The nanobody covers a patch on a muconolactone isomerase domain-containing protein from Streptomyces. A helical face with exposed nonpolar side chains and acidic residues around them lies next to a set of strands and a loop bearing arginines.

Target sequence: MSQPPKTSVLAVFATTPHTTEDDIAKVVGAELAHVKELVDAGVIDRGYHRTDRRGAVLLVNAETTDAAKEILDDLPAVKAGVIELASIIPLVPLPLPQG

Starting nanobody: QVQLVESGGGLVQSGDSLRLSCTASGRLSHFYLVGWYRQAPGKRRELVADILVGGTTNYADSVKGRFTISRDNTKDTVYLQMNSLKPEDTAVYYCNAQVFLGPEEYWGKGTQVTVSS

A model of the two together, with the target as the first chain:
Amino acid sequence: MSQPPKTSVLAVFATTPHTTEDDIAKVVGAELAHVKELVDAGVIDRGYHRTDRRGAVLLVNAETTDAAKEILDDLPAVKAGVIELASIIPLVPLPLPQG
Amino acid sequence: QVQLVESGGGLVQSGDSLRLSCTASGRLSHFYLVGWYRQAPGKRRELVADILVGGTTNYADSVKGRFTISRDNTKDTVYLQMNSLKPEDTAVYYCNAQVFLGPEEYWGKGTQVTVSS
Repeated sequence: MSQPPKTSVLAVFATTPHTTEDDIAKVVGAELAHVKELVDAGVIDRGYHRTDRRGAVLLVNAETTDAAKEILDDLPAVKAGVIELASIIPLVPLPLPQG
Repeated sequence: QVQLVESGGGLVQSGDSLRLSCTASGRLSHFYLVGWYRQAPGKRRELVADILVGGTTNYADSVKGRFTISRDNTKDTVYLQMNSLKPEDTAVYYCNAQVFLGPEEYWGKGTQVTVSS
């Protein structure tokens, strides 16, 4: 049996327009704990700050965008409305030239 | 732009206490994570303690039980109470502040702590 390409999902987040620092303060502890669980479980592979606005980009190990969205909708900061998922893109590896 | 200014360092003897202060030129509550790092000569910079805007603290194993971090948003200041100081605590201590989901990270210029035996 051939091995299917490993699927990842690129998730782009932004802070919501009316989020205050007080809103962030209420959720940030739970958010970091939850993200740590996902990182330790190998669900979140990499994360990046955005430089175009407040937000993040996460590379998620999930088979479909639906599976990734289900995981990400459970994030405390998403549930609290502090961040929102702006874009979600399914990916497979792009073979790059090797030296 | 935000500046972080550390103070309270100095030369003390083993067993003494010091309290470091880090005052932000802007609102400290803007930063979700503020902390103290230290760097001894010839060593890499290491985390000492940090504190979330919600109050949760985290400490390096080497300082647990001896150091206490706290923040006072009304004074825009983070404190590091250092008790039972040891020669191994000798280092330049730096304040660091980070913004939630922003790339902005700010460092102070540092304050020297020297603990003689």

Numbering runs sequentially along each chain, not by an antibody scheme. Nothing here is measured in a lab: structures and binding outcomes alike are computed.

At the start, binder Y32 in CDR1 rests on the target helix at V28 and L32, while CDR2 sets L52 against L32 and V53 against A25. In CDR3, F100 covers target I24 and V28, and P103 leans on H49. The backbones of F100, L101 and G102 hydrogen-bond to target R54, G55 and H49, respectively.

All substitutions are in the binder. Each variant is built on and compared with the reference, the best design so far.

## Variant 1

Q: What does H30Y/Y32L/V53F do to the starting design?

A: Predicted binding is weaker. The variant cannot be placed reliably, so its contacts are unknown. H30 only grazes target E21 in the reference, making the lost ring over V28 and L32, or a bulky phenylalanine beside A25, likelier causes.

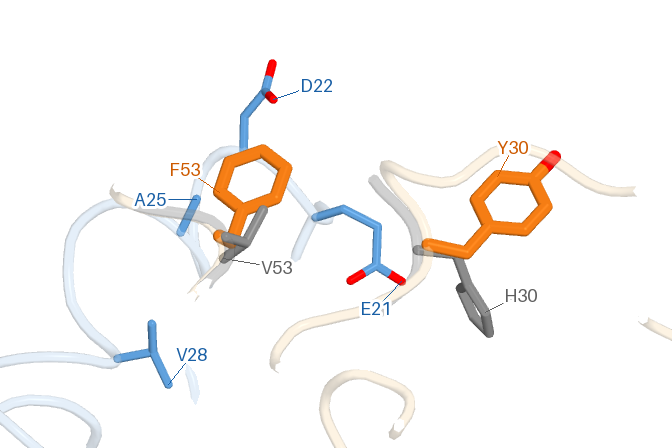
H30Y and V53F, overlaid on the reference pose near target E21 and A25, with old side chains gray, new ones orange and target residues blue. The close-ups each come from a single predicted structure, whose polar contacts are dashed; the text follows the consensus of the predictions, so the two can differ.

## Variant 2

Q: How does S29A/Y32W/P103L fare?

A: Predicted affinity decreases sharply, and no dependable pose emerges. Binder S29 has little contact with target E21 to lose. Tryptophan may fit the helix poorly, and replacing the rigid proline beside target H49 may loosen CDR3.

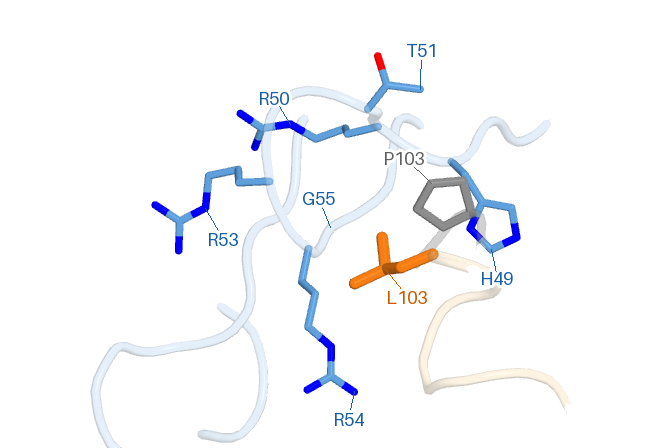
P103L, superimposed on the reference pose near target H49 and R54.

## Variant 3

Q: What follows from H30N/Y32F/V53Y?

A: These substitutions are expected to reduce affinity greatly. The binding geometry is uncertain. Y32F removes only a hydroxyl, whereas V53Y puts a large ring where valine meets target A25, so crowding there is plausible.

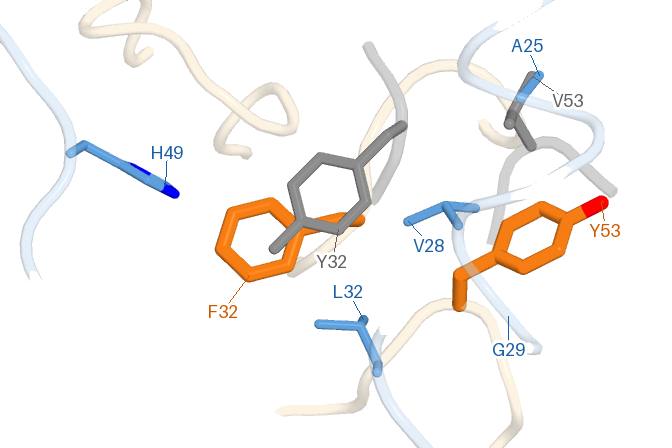
Y32F and V53Y near target A25, V28 and L32.

## Variant 4

Q: What is the effect of L52V/V53M/F100R?

A: Predicted binding is much weaker, with no trustworthy placement. Both CDR2 contacts with the helix are altered, and arginine brings charge to the nonpolar target pair I24 and V28, near the already positive R54.

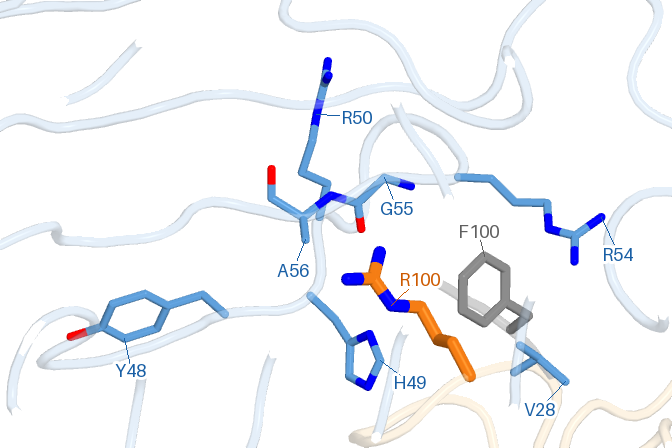
F100R, overlaid on the reference pose near target V28 and R54.

## Variant 5

Q: How does the nanobody respond to H30Q/L101T?

A: Predicted affinity decreases steeply. The model settles on no clear pose. In the reference, binder L101 both lies against target G55 and bonds to its backbone; threonine could keep that bond but offers less nonpolar surface.

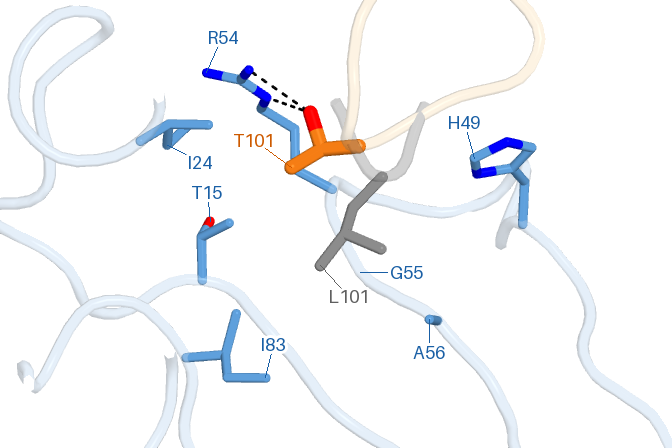
L101T near target T15, G55 and A56.

## Variant 6

Q: What comes of S29W/Y32M/F100L?

A: A large decrease in affinity is predicted, and the pose is unresolved. Both aromatic rings on target V28 give way to aliphatic chains, suggesting that hydrophobicity alone is insufficient, though the tryptophan near E21 could also interfere.

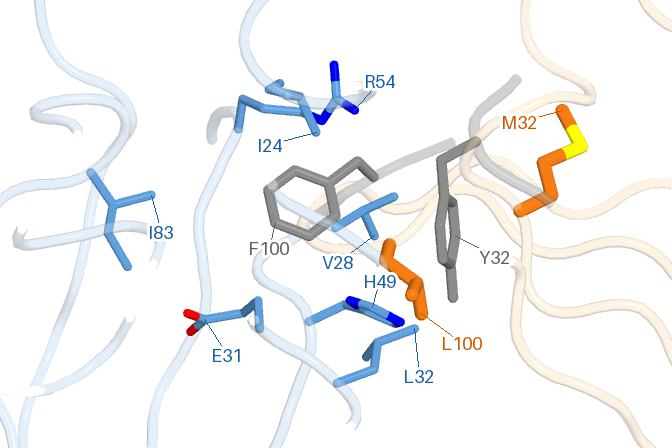
F100L and Y32M near target I24, V28 and L32.

## Variant 7

Q: What happens with F100Y/G102K?

A: Predicted binding is much stronger, and this variant becomes the reference. Y100 keeps the contacts with target I24 and V28 and the backbone bond to R54. K102 trades glycine's backbone bond to H49 for contact with R54.

Two positive charges side by side would normally be unfavorable, so the contacts do not readily explain the gain. Lysine's long hydrocarbon stem may lie along the arginine, or replacing glycine may steady the loop.

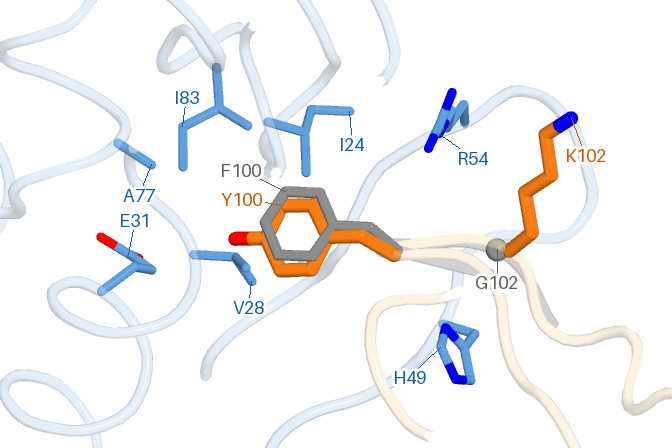
F100Y and G102K near target I24, V28 and R54.

## Variant 8

Q: What does Y32W/K102G do?

A: It is expected to reduce affinity substantially. G102 regains its bond to target H49 but leaves R54, and W32 touches L32 without V28. Binder L52, V53 and P103 lose their usual partners, while V53 moves onto V28 and Y100 reaches E31 and L32. Either substitution could drive this rearrangement.

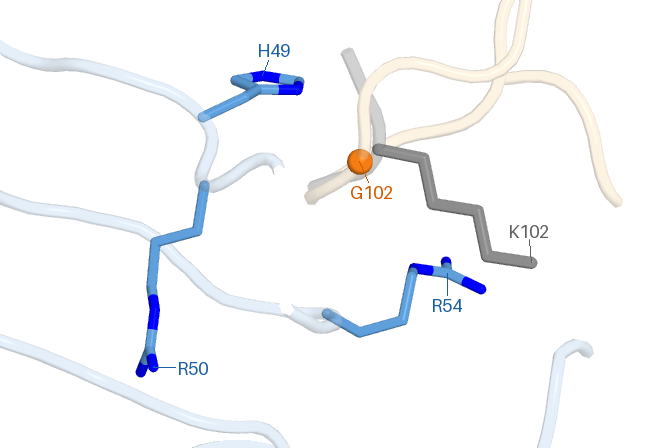
K102G near target H49, R50 and R54.

## Variant 9

Q: How does Y32A/V34A/Y100F compare?

A: Predicted affinity decreases. Binder A32 loses target L32 and only skims V28. F100 retains the tyrosine's contacts and adds E31, and position 34 has no consistent target partner in either form. Lost coverage of the helix is the simplest reading.

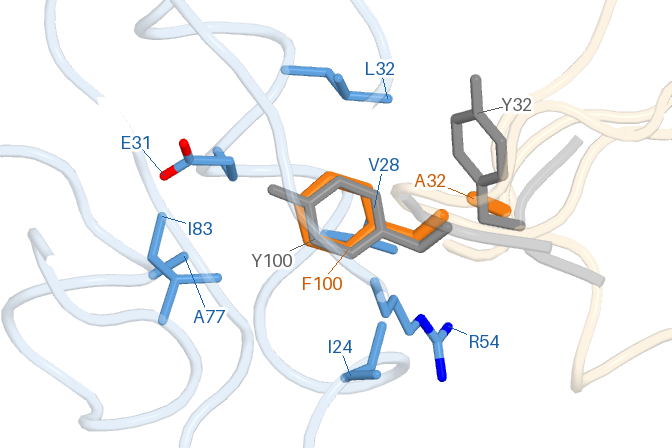
Y100F and Y32A near target V28, E31 and L32.

## Variant 10

Q: What results from Y100I/L101I/K102L?

A: Predicted binding is far weaker, and no reliable complex forms in the model. The ring over target I24 and V28 is gone, as is the lysine beside R54. Adjacent β-branched isoleucines may also reshape the loop near G55.

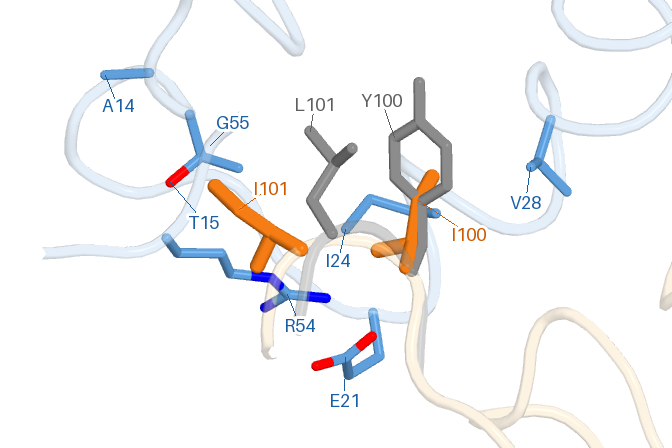
L101I and Y100I, superimposed on the reference pose near target I24, V28 and G55.

## Variant 11

Q: Where does L52V/Y100F/P103L lead?

A: To a large decrease in predicted affinity, with the pose left in doubt. Phenylalanine has already fitted at 100, so suspicion falls on shortening the leucine that meets target L32 or removing the proline on H49.

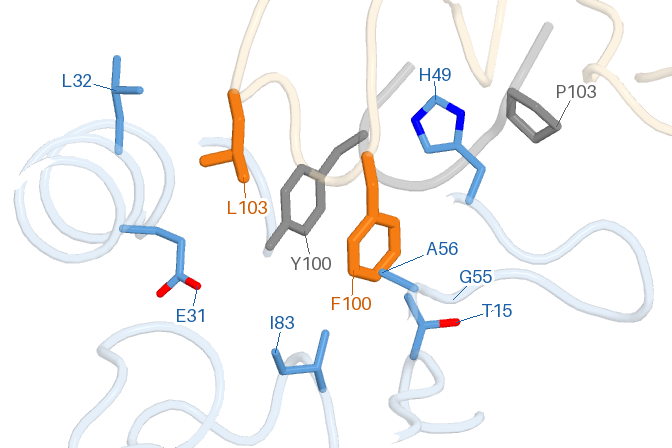
Y100F and P103L near target E31, L32 and H49.

## Variant 12

Q: What about Y100R/K102S/P103K?

A: This set is expected to reduce affinity markedly. No convincing pose is found. It replaces the side chains that meet target I24, V28, R54 and H49 all at once, so the damage cannot be assigned to one position.

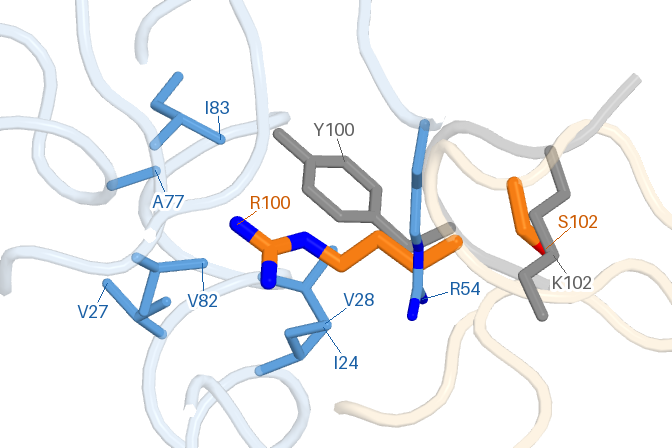
Y100R and K102S, overlaid on the reference pose near target I24, V28 and R54.

## Variant 13

Q: How does G54D/Q98K/Y100F perform?

A: Predicted affinity increases, making this the new reference. F100 preserves the contacts with target I24, V28 and R54 and adds E31. Binder D54 just brushes target G29, and K98, like Q98, makes no lasting contact. The gain may come from the ring's fit or from indirect effects on the loops; the contacts do not decide.

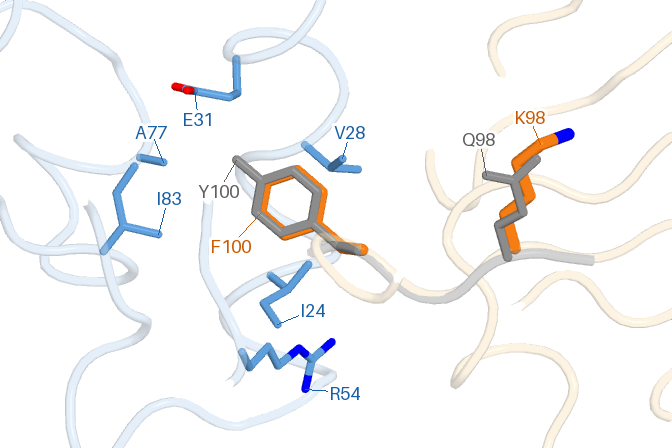
Y100F and Q98K near target I24, V28 and E31.

## Variant 14

Q: What is the outcome of V53M/D54W/F100E?

A: Predicted binding is much weaker, without a credible pose. Glutamate puts a negative charge by nonpolar target I24 and V28 and acidic E31. The larger CDR2 side chains may also crowd A25 and G29.

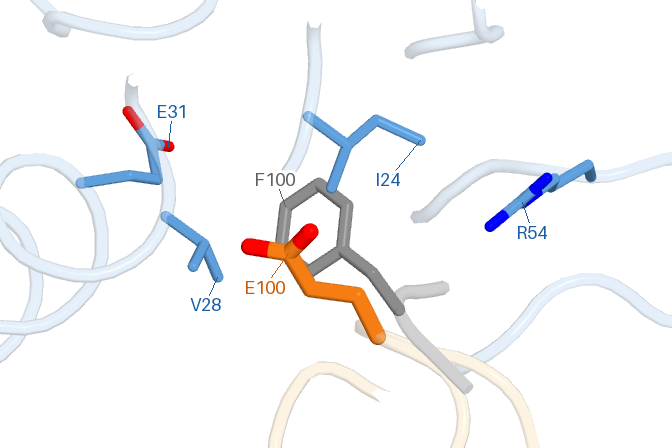
F100E, superimposed on the reference pose near target I24, V28 and E31.

## Variant 15

Q: What changes with Y32L/F100Q?

A: Affinity is predicted to decrease heavily, and the placement is unreliable. As in variant 6, both rings on target V28 disappear. Leucine and glutamine probably cover the helix less well.

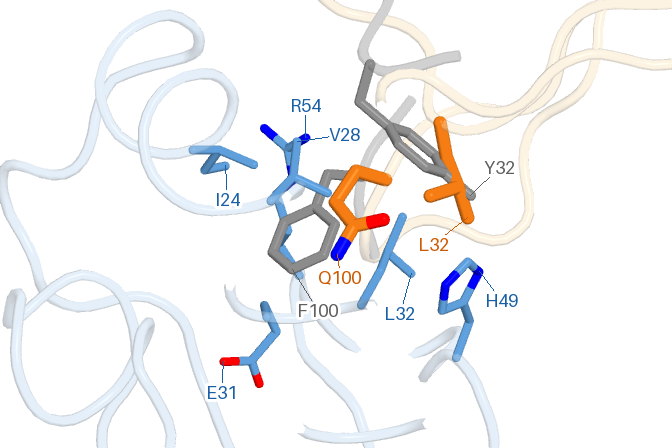
F100Q and Y32L near target I24, V28 and L32.

## Variant 16

Q: How does Y32E/L101S turn out?

A: The pair is expected to reduce affinity considerably. The model offers no firm pose. Glutamate is a poor chemical match for target V28 and L32, and serine has little surface to lay against G55.

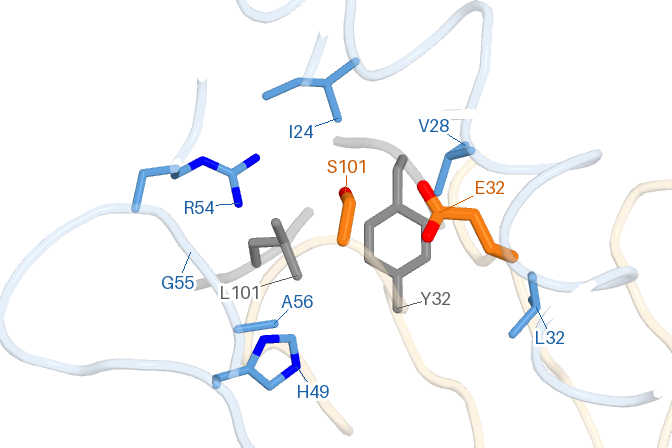
L101S and Y32E near target V28, L32 and G55.

## Variant 17

Q: What does F100Y/K102G do in this background?

A: Predicted binding is far weaker. G102 sits only loosely near target H49, R50, R54 and G55, while binder V53 leaves A25 and P103 leaves H49. New contacts do not compensate: Y100 extends to target L32 and H49, H30 hydrogen-bonds to D22, and the L101 backbone bonds to H49 and R54. The losses echo variant 8, hinting that K102 helps hold the pose.

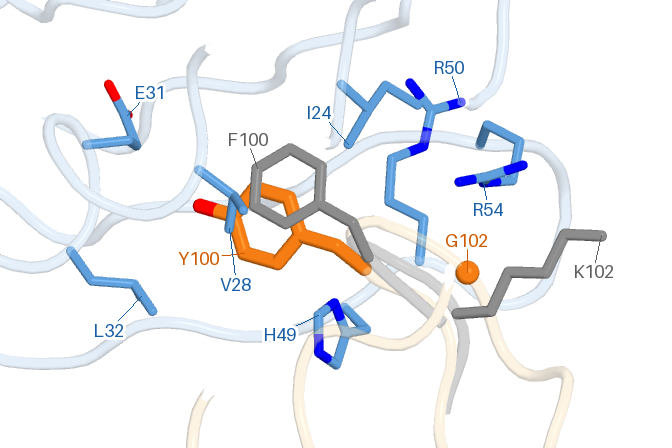
F100Y and K102G near target V28, H49 and R54.

## The resulting design

Variant 13 is the best overall, differing from the start by G54D/Q98K/G102K. Its predicted binding is much stronger than the starting design's, though the modelled interface is only moderately certain. It also shows a salt bridge from binder R27 to target D22, and H30 resting against E21.

Final nanobody: QVQLVESGGGLVQSGDSLRLSCTASGRLSHFYLVGWYRQAPGKRRELVADILVDGTTNYADSVKGRFTISRDNTKDTVYLQMNSLKPEDTAVYYCNAKVFLKPEEYWGKGTQVTVSS

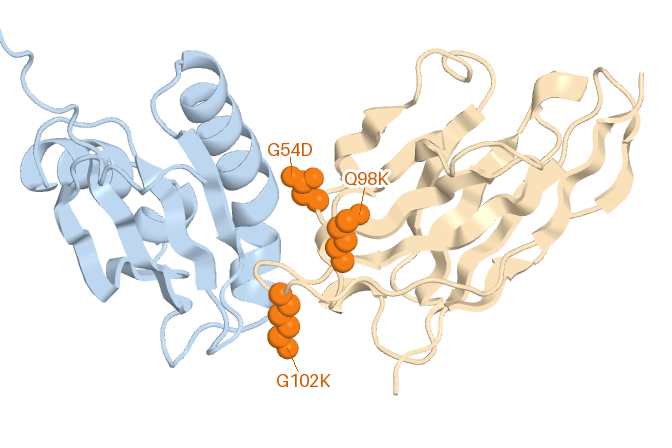
The final complex, with the target pale blue, the binder pale orange and side chains that differ from the start as orange spheres.

## What this target wants

Since no substitution is tested alone, these preferences are inferences. The predictions favor aromatic coverage of the target helix: binder Y32 on V28 and L32, and phenylalanine or tyrosine at 100 on I24 and V28. Around these, they favor L52 against target L32, compact V53 against A25, L101 on G55 and P103 on H49.

They also favor lysine at 102, despite the like charge of target R54: it arrives with the largest gain, and every variant that replaces it fares much worse. Binder D54 and K98 accompany a further gain but have no clear direct role.

The predictions disfavor non-aromatic residues at 100, any tested replacement of Y32, larger side chains at 53 and small polar ones at 101. Extra hydrogen bonds offer no assurance of stronger predicted binding when established contacts slip.